User: How does this antibody Fv sit on its target, large ribosomal subunit protein bL25 from Actinobacillus pleuropneumoniae serotype 3?

Target: MSFKFEAEVRSAQGKGASRRLRHNGQVPAIIYGGNAEPVSIILDHDKVNNAQAHDAFYNEVLTIVVAGKEEQVKVQAIQRHPTKPKLVHLDFKRA

Starting design: VH: QVQLVQSGAEVKKPGASVKVSCKASGYTDDVTFINWVRQAPRQGLEWMGMIAEEIDDTRYAQKFKDRVTMTRDTSTSTVYMELSSLRSEDTAVYYCARSTSNLLSSDNLKYWGQGTLVTVSS VL: DIVMTQTPLSLSVTPGQPASISCRSSESLVQYGLYNLLYWYLHKPGQPPQLLIYLASNRASGVPDRFSGSGSGTDFTLKISRVEAEDVGVYYCMQRLLFPYTFGGGTKVEIK

Predicted structure:
């Protein structure tokens, strides 16, 4: 099973920006590693949340498409909401 | 309000090491990094490396890779840059600067420490 | 490493006159098809570097509108429409597309 997600480069900033993103059905994440600049991105929450239920999500290289550019990554960390089945933040490292 | 405060000036002999601190304050919603940039007398600016404040991501410029070590103390929001085997050409002002993972942020690489003069003389 | 070439090396400018500084990179600085990862700094004596322009063309907060940045890909320009005495210092371009981050050699601006 291969996973591919569409992402936007994050433009939202300032105090409370991440809470507003999550309220709108999005989840913030970071792509880092490799020789290129780290980048904050925005993903569709429900698509990622459904995908992360599969073991393959944690074990395989994932594709994140950022403005038409494919990034090959592996999940490094997930921050989850303490009481609800919601994702708060994801860390991806370039493979 | 983002503020970076560096440790004071140092005088060292060739072959010694120096450890410069940079304490960062001010809230940001993004993953942040502390970059180290130096300027030797009559020279341009030179990036040495960076260390992430919250994740495990540390990068060194190839020129310094064997002599520089960057570490952090999350409890005090302080990062350290240690340069070993000092030479006279390492005499410079060393700056820390904060970057974020938000490529579009106007705050990215905007805030710099006051600079730390390191003098290497025999 | 991406090489950043600045011209001229120095400028001597009469107050009120324009100035223009060129920066050329050895590779395109475009990321994600849209963003030129090119920054301009002013380094005044006795101060840390001051960010003027981010992402090639955006003025940083508090920077006067007489400063403007333009260009894309490998060729970038910083313009000062009317140079003032406070603008004296060394101007640097910097790329952050690929590690290591690299600066241009600097352009020293002086008042005649």
């Amino acid at each position: 099973m291969s996973f591919k997600f569409e992402a936007e480069v994050r433009s939202a900033q300032g105090k409370g920006a991440s809470r507003r993103l999550r309220h709108n059905g999005q989840v913030p994440a970071i792509i880092y590693g490799g020789n290129a600049e780290p980048v904050s991105i925005i993903l569709d929450h429900d698509k990622v949340n459904n995908a992360q239920a599969h073991d393959a999500f944690y074990n395989e290289v994932l594709t994140i498409v950022v403005a038409g550019k494919e990034e090959q990554v592996k999940v490094q960390a997930i921050q989850r909401h303490p009481t609800k089945p919601k994702l708060v933040h994801l860390d991806f490292k370039r493979a | 309000q983002v503020q970076l405060v560096q440790s004071g000036a140092e005088v060292k002999k060739p072959g010694a090491s120096v450890k410069v601190s940079c304490k960062a304050s001010g809230y940001t919603d993004d993953v942040t990094f502390i970059n180290w940039v130096r300027q030797a007398p009559r020279q341009g600016l030179e990036w040495m490396g960076m260390i992430a404040e919250e994740i495990d991501d540390t990068r060194y410029a190839q020129k310094f890779k064997d002599r520089v070590t960057m570490t952090r103390d999350t409890s005090t929001s302080t990062v350290y840059m240690e340069l070993s085997s000092l030479r006279s050409e390492d005499t410079a002002v060393y700056y820390c600067a904060r970057s974020t993972s938000n490529l579009l942020s106007s705050d990215n690489l905007k805030y710099w420490g006051q600079g730390t003069l390191v003098t290497v003389s025999s | 490493d991406i090489v950043m070439t600045q011209t001229p090396l120095s400028l001597s400018v009469t107050p009120g006159q324009p100035a223009s500084i060129s920066c050329r990179s050895s590779e395109s600085l475009v990321q994600y098809g849209l963003y030129n990862l090119l920054y301009w700094y002013l380094h005044k004596p006795g101060q840390p570097p001051q960010l003027l322009i981010y992402l090639a063309s955006n003025r940083a907060s508090g920077v006067p509108d007489r400063f403007s940045g333009s260009g894309s890909g490998t060729d970038f320009t910083l313009k000062i429409s009317r140079v003032e005495a406070e603008d004296v210092g060394v101007y640097y371009c910097m790329q952050r597309l690929l590690f290591p981050y690299t600066f241009g050699g600097g352009t020293k601006v002086e008042i005649k």

Expert: All structures and binding effects here are predicted, not measured. H: and L: mark the heavy and light chains, each numbered sequentially, and target residues have no prefix.

CDR-H3 lies against V9, I30, V39 and S40, while CDR-H1 offers two aspartates to R10 and CDR-H2 touches Y32 and P38. CDR-L1 covers V9, V39 and V66, and CDR-L3 follows the loop from N35 to P38. Each step is compared with the reference, the best design so far.

User: What is the expected binding outcome of H:S101N?

Expert: Probably much diminished binding. This CDR-H3 serine rests on I30 and hydrogen-bonds to S40. Asparagine keeps I30 but only the backbone-to-backbone bond with S40, and H:D29 loses R10 and S18. The larger side chain may fit poorly here.

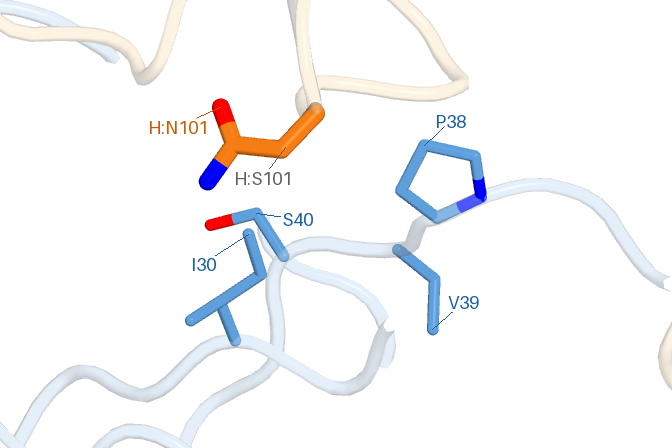
H:S101N beside I30, P38, V39 and S40, with the old side chain gray, the new one orange and target residues blue. Here and below, any dashes link polar atoms that lie close in one sampled model; the description keeps to bonds found in a majority of the models.

User: Should L:Y32M bind less or more avidly than the reference?

Expert: Far less avidly, by prediction. The CDR-L1 tyrosine covers V9, V39, V66 and K69 and hydrogen-bonds to E71. Methionine retains only the valines, suggesting that this patch needs a ring with a polar tip.

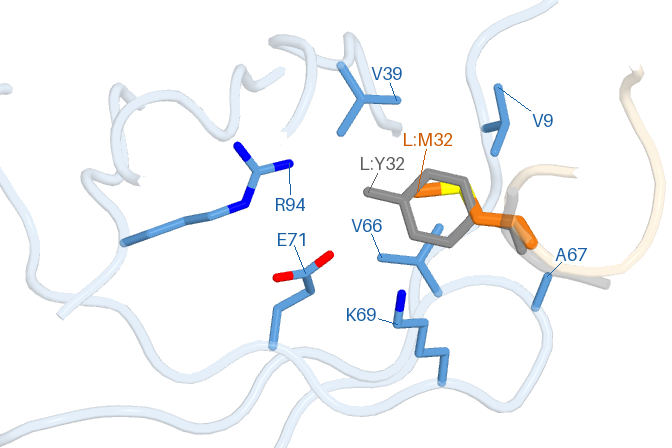
L:Y32M among V9, V39, V66, K69 and E71.

User: Does L:L98Y lose or gain affinity?

Expert: Neither is predicted, so leucine stays. Tyrosine keeps this CDR-L3 position's contact with A36 and reaches N35, but neighboring L:F99 loses part of its hold on N35, perhaps an even trade.

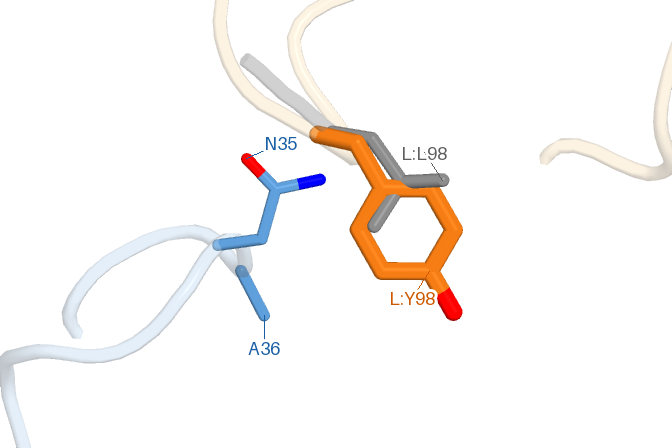
L:L98Y next to N35 and A36.

User: What is expected of H:D29S/H:S106E/L:Q31R?

Expert: Probably diminished binding. H:S29 gives up the R10 salt bridge and S18 hydrogen bonds for contact with G14. H:S106 only grazes Q13, and glutamate finds no steady partner. L:R31 trades a K69 hydrogen bond for bonds to E71 and the E37 backbone, but approaches the positive R94. Either the lost bridge or that repulsion could hurt, though neither is isolated.

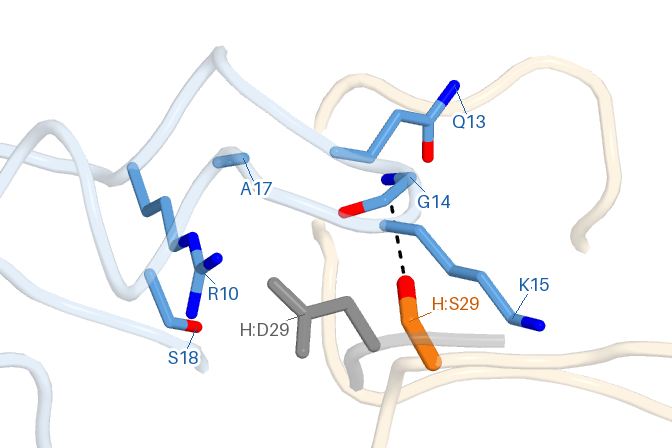
H:D29S with R10, G14 and S18.

User: Would H:S101A bind less or more avidly?

Expert: More avidly, as modelled, and it becomes the reference. Alanine keeps I30 and the backbone pairing with S40, drops the other S40 bonds, and adds contact with P38 and V39. Given the asparagine result, the site seems to prefer something small and nonpolar.

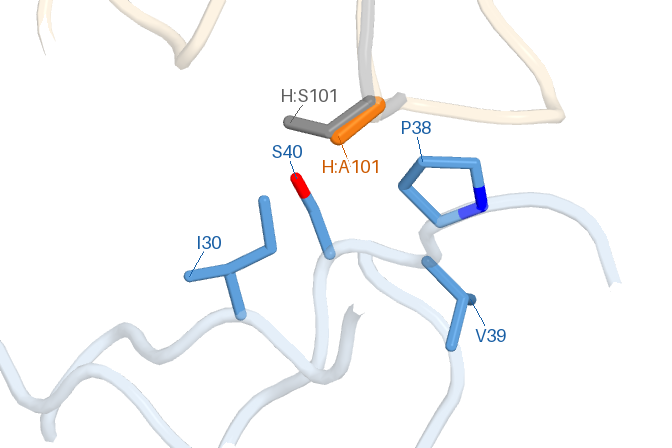
H:S101A beside I30, P38, V39 and S40.

User: Does affinity rise or fall with H:F33Y?

Expert: Predicted affinity holds level, and the reference stands. Either ring at this CDR-H1 position lies against P38, and the added hydroxyl finds no target partner.

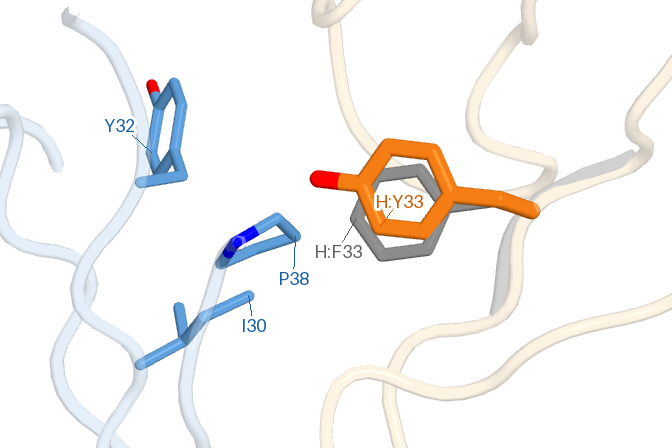
H:F33Y near target I30, Y32 and P38.

User: What is the expected outcome of H:A101R/L:Q31D/L:R96H?

Expert: Probably greatly diminished binding. No reliable pose emerges, so the new contacts are unknown. Arginine may crowd the alanine's site, aspartate replaces a K69 partner with a charge near acidic residues, and histidine is unlikely to preserve the salt bridge from L:R96 to E37. Any of these could contribute.

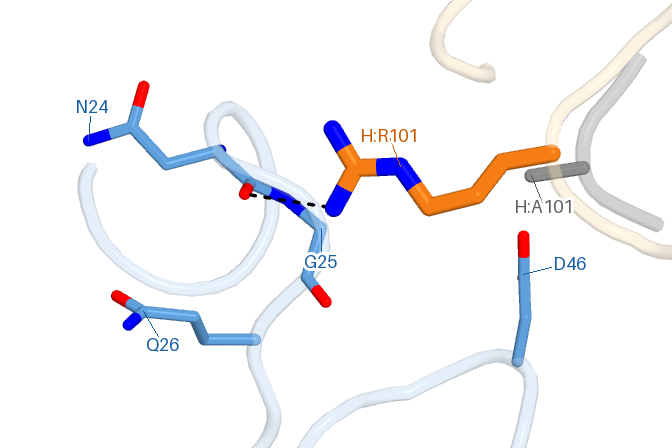
H:A101R, with the old binder laid onto the new pose, near N24, G25, Q26 and D46.

User: Should L:Y101H bind less or more avidly?

Expert: About equally avidly, by prediction, so it is not kept. Histidine preserves the CDR-L3 tyrosine's hydrogen bond to E37 without its packing, hinting that the polar link matters more.

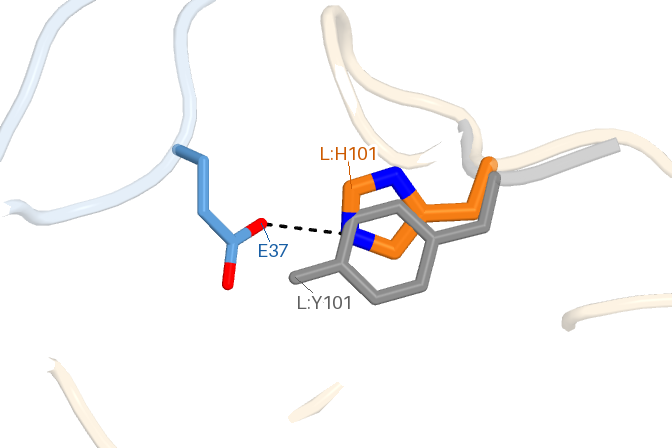
L:Y101H beside E37.

User: Does H:F33Y/L:R96K/L:L97V lose or gain affinity?

Expert: It gains predicted affinity, and all three substitutions join H:S101A in the reference. H:Y33 still meets P38. In CDR-L3, L:K96 keeps the E37 salt bridge and now also packs against that residue, while L:V97 preserves a backbone bond to it. Since H:F33Y alone is neutral, the light-chain pair plausibly contributes, but their effects cannot be separated.

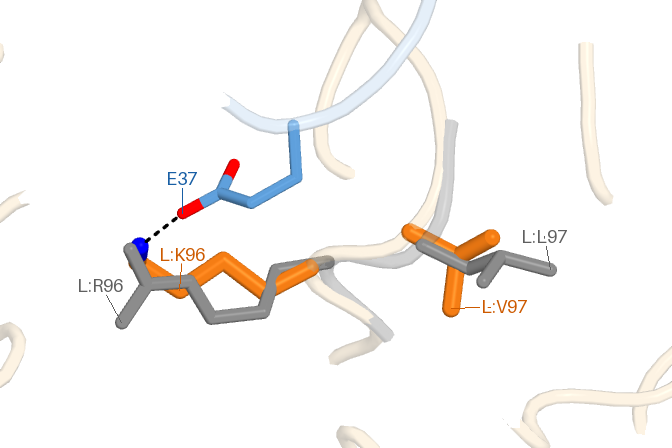
L:L97V and L:R96K around E37.

User: What binding outcome is expected for H:V31T?

Expert: Probably unchanged binding, so valine stays. Both side chains touch I30 from CDR-H1, and their similar branched shape apparently suffices.

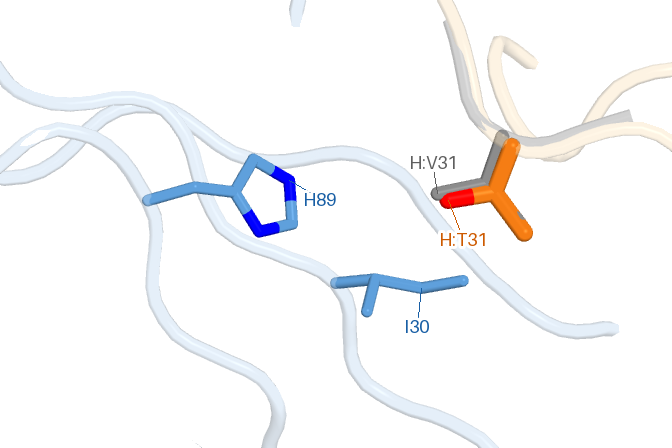
H:V31T near I30 and H89.

User: Would H:Y27Q bind less or more avidly?

Expert: About equally avidly, as computed, and it is not carried forward. The CDR-H1 tyrosine leans on K15, whereas glutamine has no lasting target contact. That packing seems to contribute little.

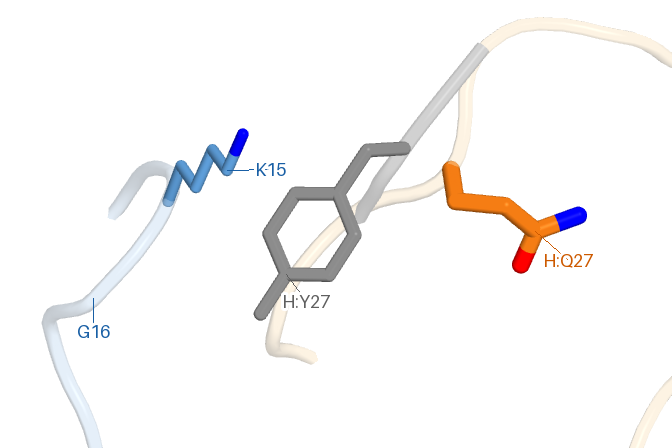
H:Y27Q beside K15 and G16.

User: Is affinity lost or gained with L:Y101K?

Expert: Neither is expected, and tyrosine remains. Lysine replaces the hydrogen bond and packing on E37 with a salt bridge. As with histidine, another polar partner for the carboxylate appears to serve.

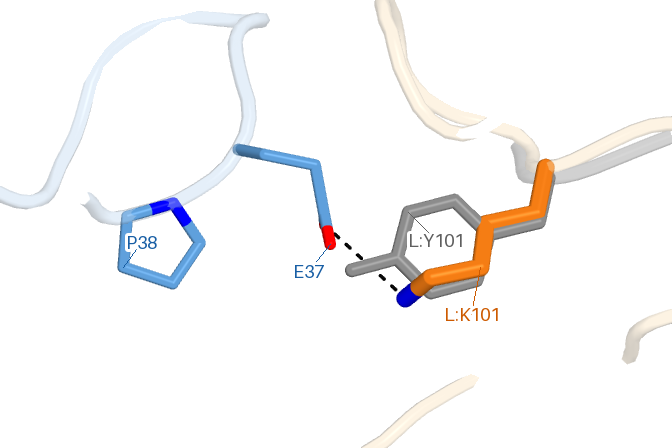
L:Y101K next to E37 and P38.

User: What is expected of H:Y27N?

Expert: Probably unchanged binding, leaving the reference as it is. Asparagine, like glutamine, lets go of K15 without finding a replacement, which again suggests a dispensable contact.

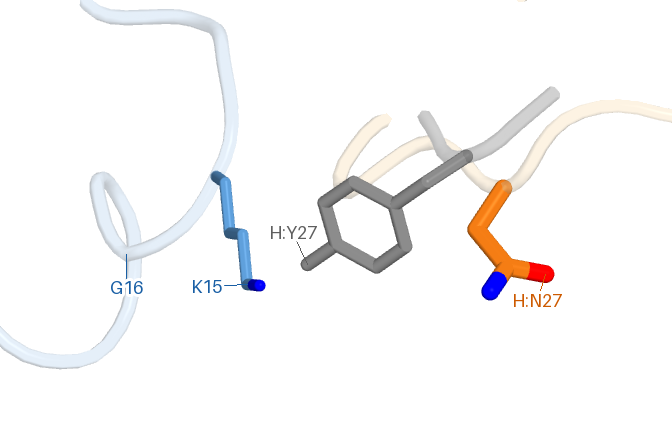
H:Y27N beside K15 and G16.

User: Should H:D30L bind less or more avidly?

Expert: Less avidly, by prediction. The CDR-H1 aspartate forms a salt bridge with R10, while leucine merely lies against R10 and Q13. H:N102 also shifts its hydrogen bond from A12 to Q13. Nonpolar contact seems a poor substitute for an acid beside this arginine.

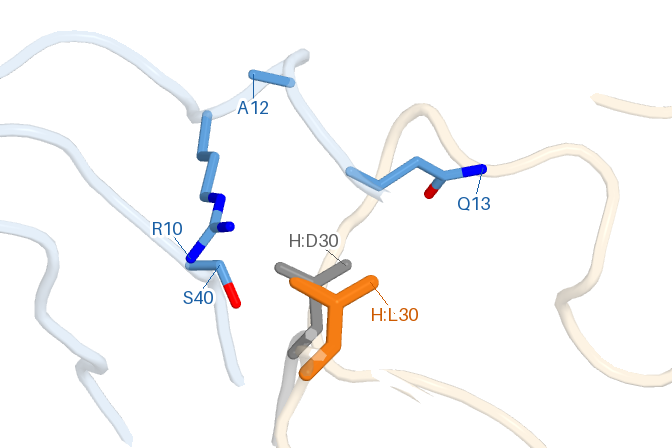
H:D30L with R10, A12, Q13 and S40.

User: Does H:D57I/H:N102Y/L:Y32I lose or gain affinity?

Expert: It loses a great deal of predicted affinity, and its placement is too uncertain to read contacts. In the reference, H:D57 touches target Y32, H:N102 bonds to the A12 backbone, and L:Y32 spans the valine patch and E71. Removing that tyrosine is a plausible cause, given L:Y32M, but the other substitutions may share responsibility.

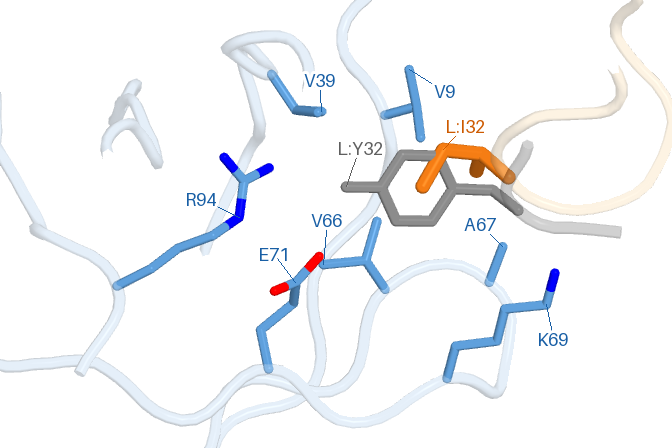
L:Y32I with V9, V39, V66, K69 and E71.

User: What is the expected outcome of H:A101H/L:V97F/L:L98Q?

Expert: Probably diminished binding. Histidine keeps I30 and P38 and adds hydrogen bonds with V39 and S40. However, L:F97 loses the backbone bond to E37, L:Q98 loses A36, and both CDR-H1 salt bridges to R10 disappear. Bulkier residues may displace the loops, though no single cause is established.

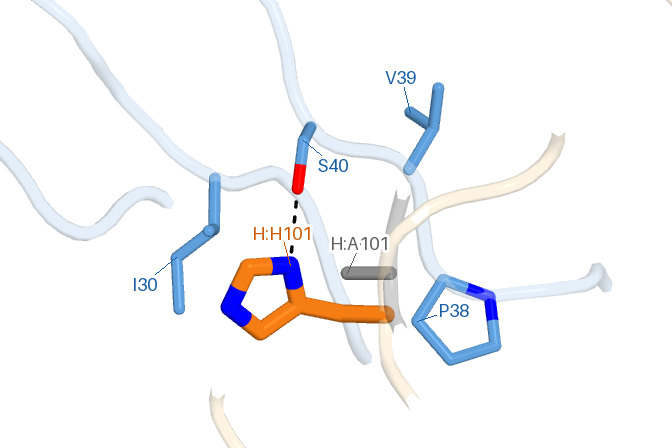
H:A101H beside I30, P38, V39 and S40.

User: Would L:Q31M bind less or more avidly?

Expert: Slightly more avidly, as modelled, so it is kept. In the reference, this CDR-L1 glutamine hardly reaches K69. Methionine settles against E37, as does L:L37, while L:Y32 adds packing on E71 and L:F99 regains P38. A closer fit may explain the small gain.

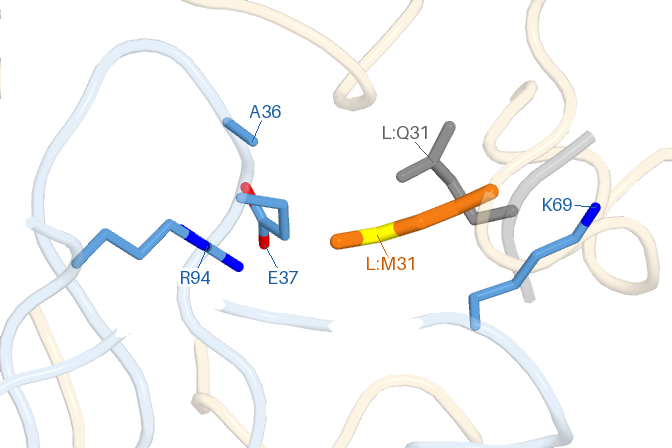
L:Q31M near A36, E37, K69 and R94.

User: Which design is best overall?

Expert: The one carrying H:F33Y/H:S101A/L:Q31M/L:R96K/L:L97V. It is predicted to bind far better than the start, with a confidently modelled interface.

Final design: VH: QVQLVQSGAEVKKPGASVKVSCKASGYTDDVTYINWVRQAPRQGLEWMGMIAEEIDDTRYAQKFKDRVTMTRDTSTSTVYMELSSLRSEDTAVYYCARSTANLLSSDNLKYWGQGTLVTVSS VL: DIVMTQTPLSLSVTPGQPASISCRSSESLVMYGLYNLLYWYLHKPGQPPQLLIYLASNRASGVPDRFSGSGSGTDFTLKISRVEAEDVGVYYCMQKVLFPYTFGGGTKVEIK

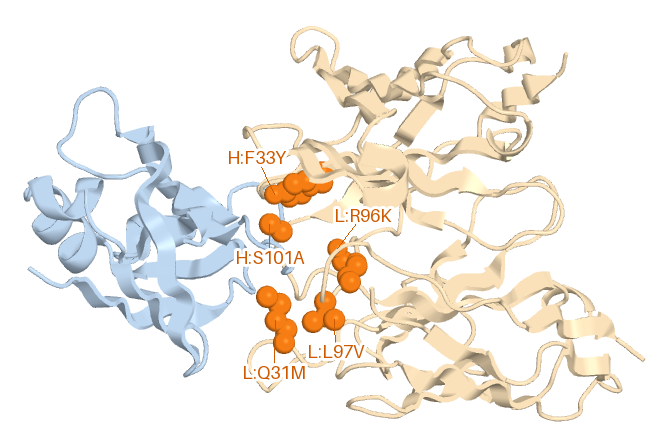
The whole final complex, with the target pale blue, the binder pale orange and side chains that differ from the start as orange spheres.

User: What does this target want from a binder?

Expert: The predictions favor a small nonpolar residue at H:101, fitting against I30 and P38 while its backbone pairs with S40. They favor tyrosine at L:32, covering the valines and reaching E71, and aspartate facing R10 at H:30 and probably H:29.

Around E37, the preferred arrangement combines charge with packing: lysine at L:96 and valine at L:97, supported only together with H:Y33, plus a slight benefit from methionine at L:31. There is latitude at L:101, where tyrosine, histidine and lysine all engage E37, and at H:27. Threonine at H:31, either ring at H:33 and tyrosine at L:98 are also tolerated.

The predictions argue against larger residues at H:101, nonaromatic replacements for L:Y32, and trading the acid at H:30 for a hydrophobic side chain.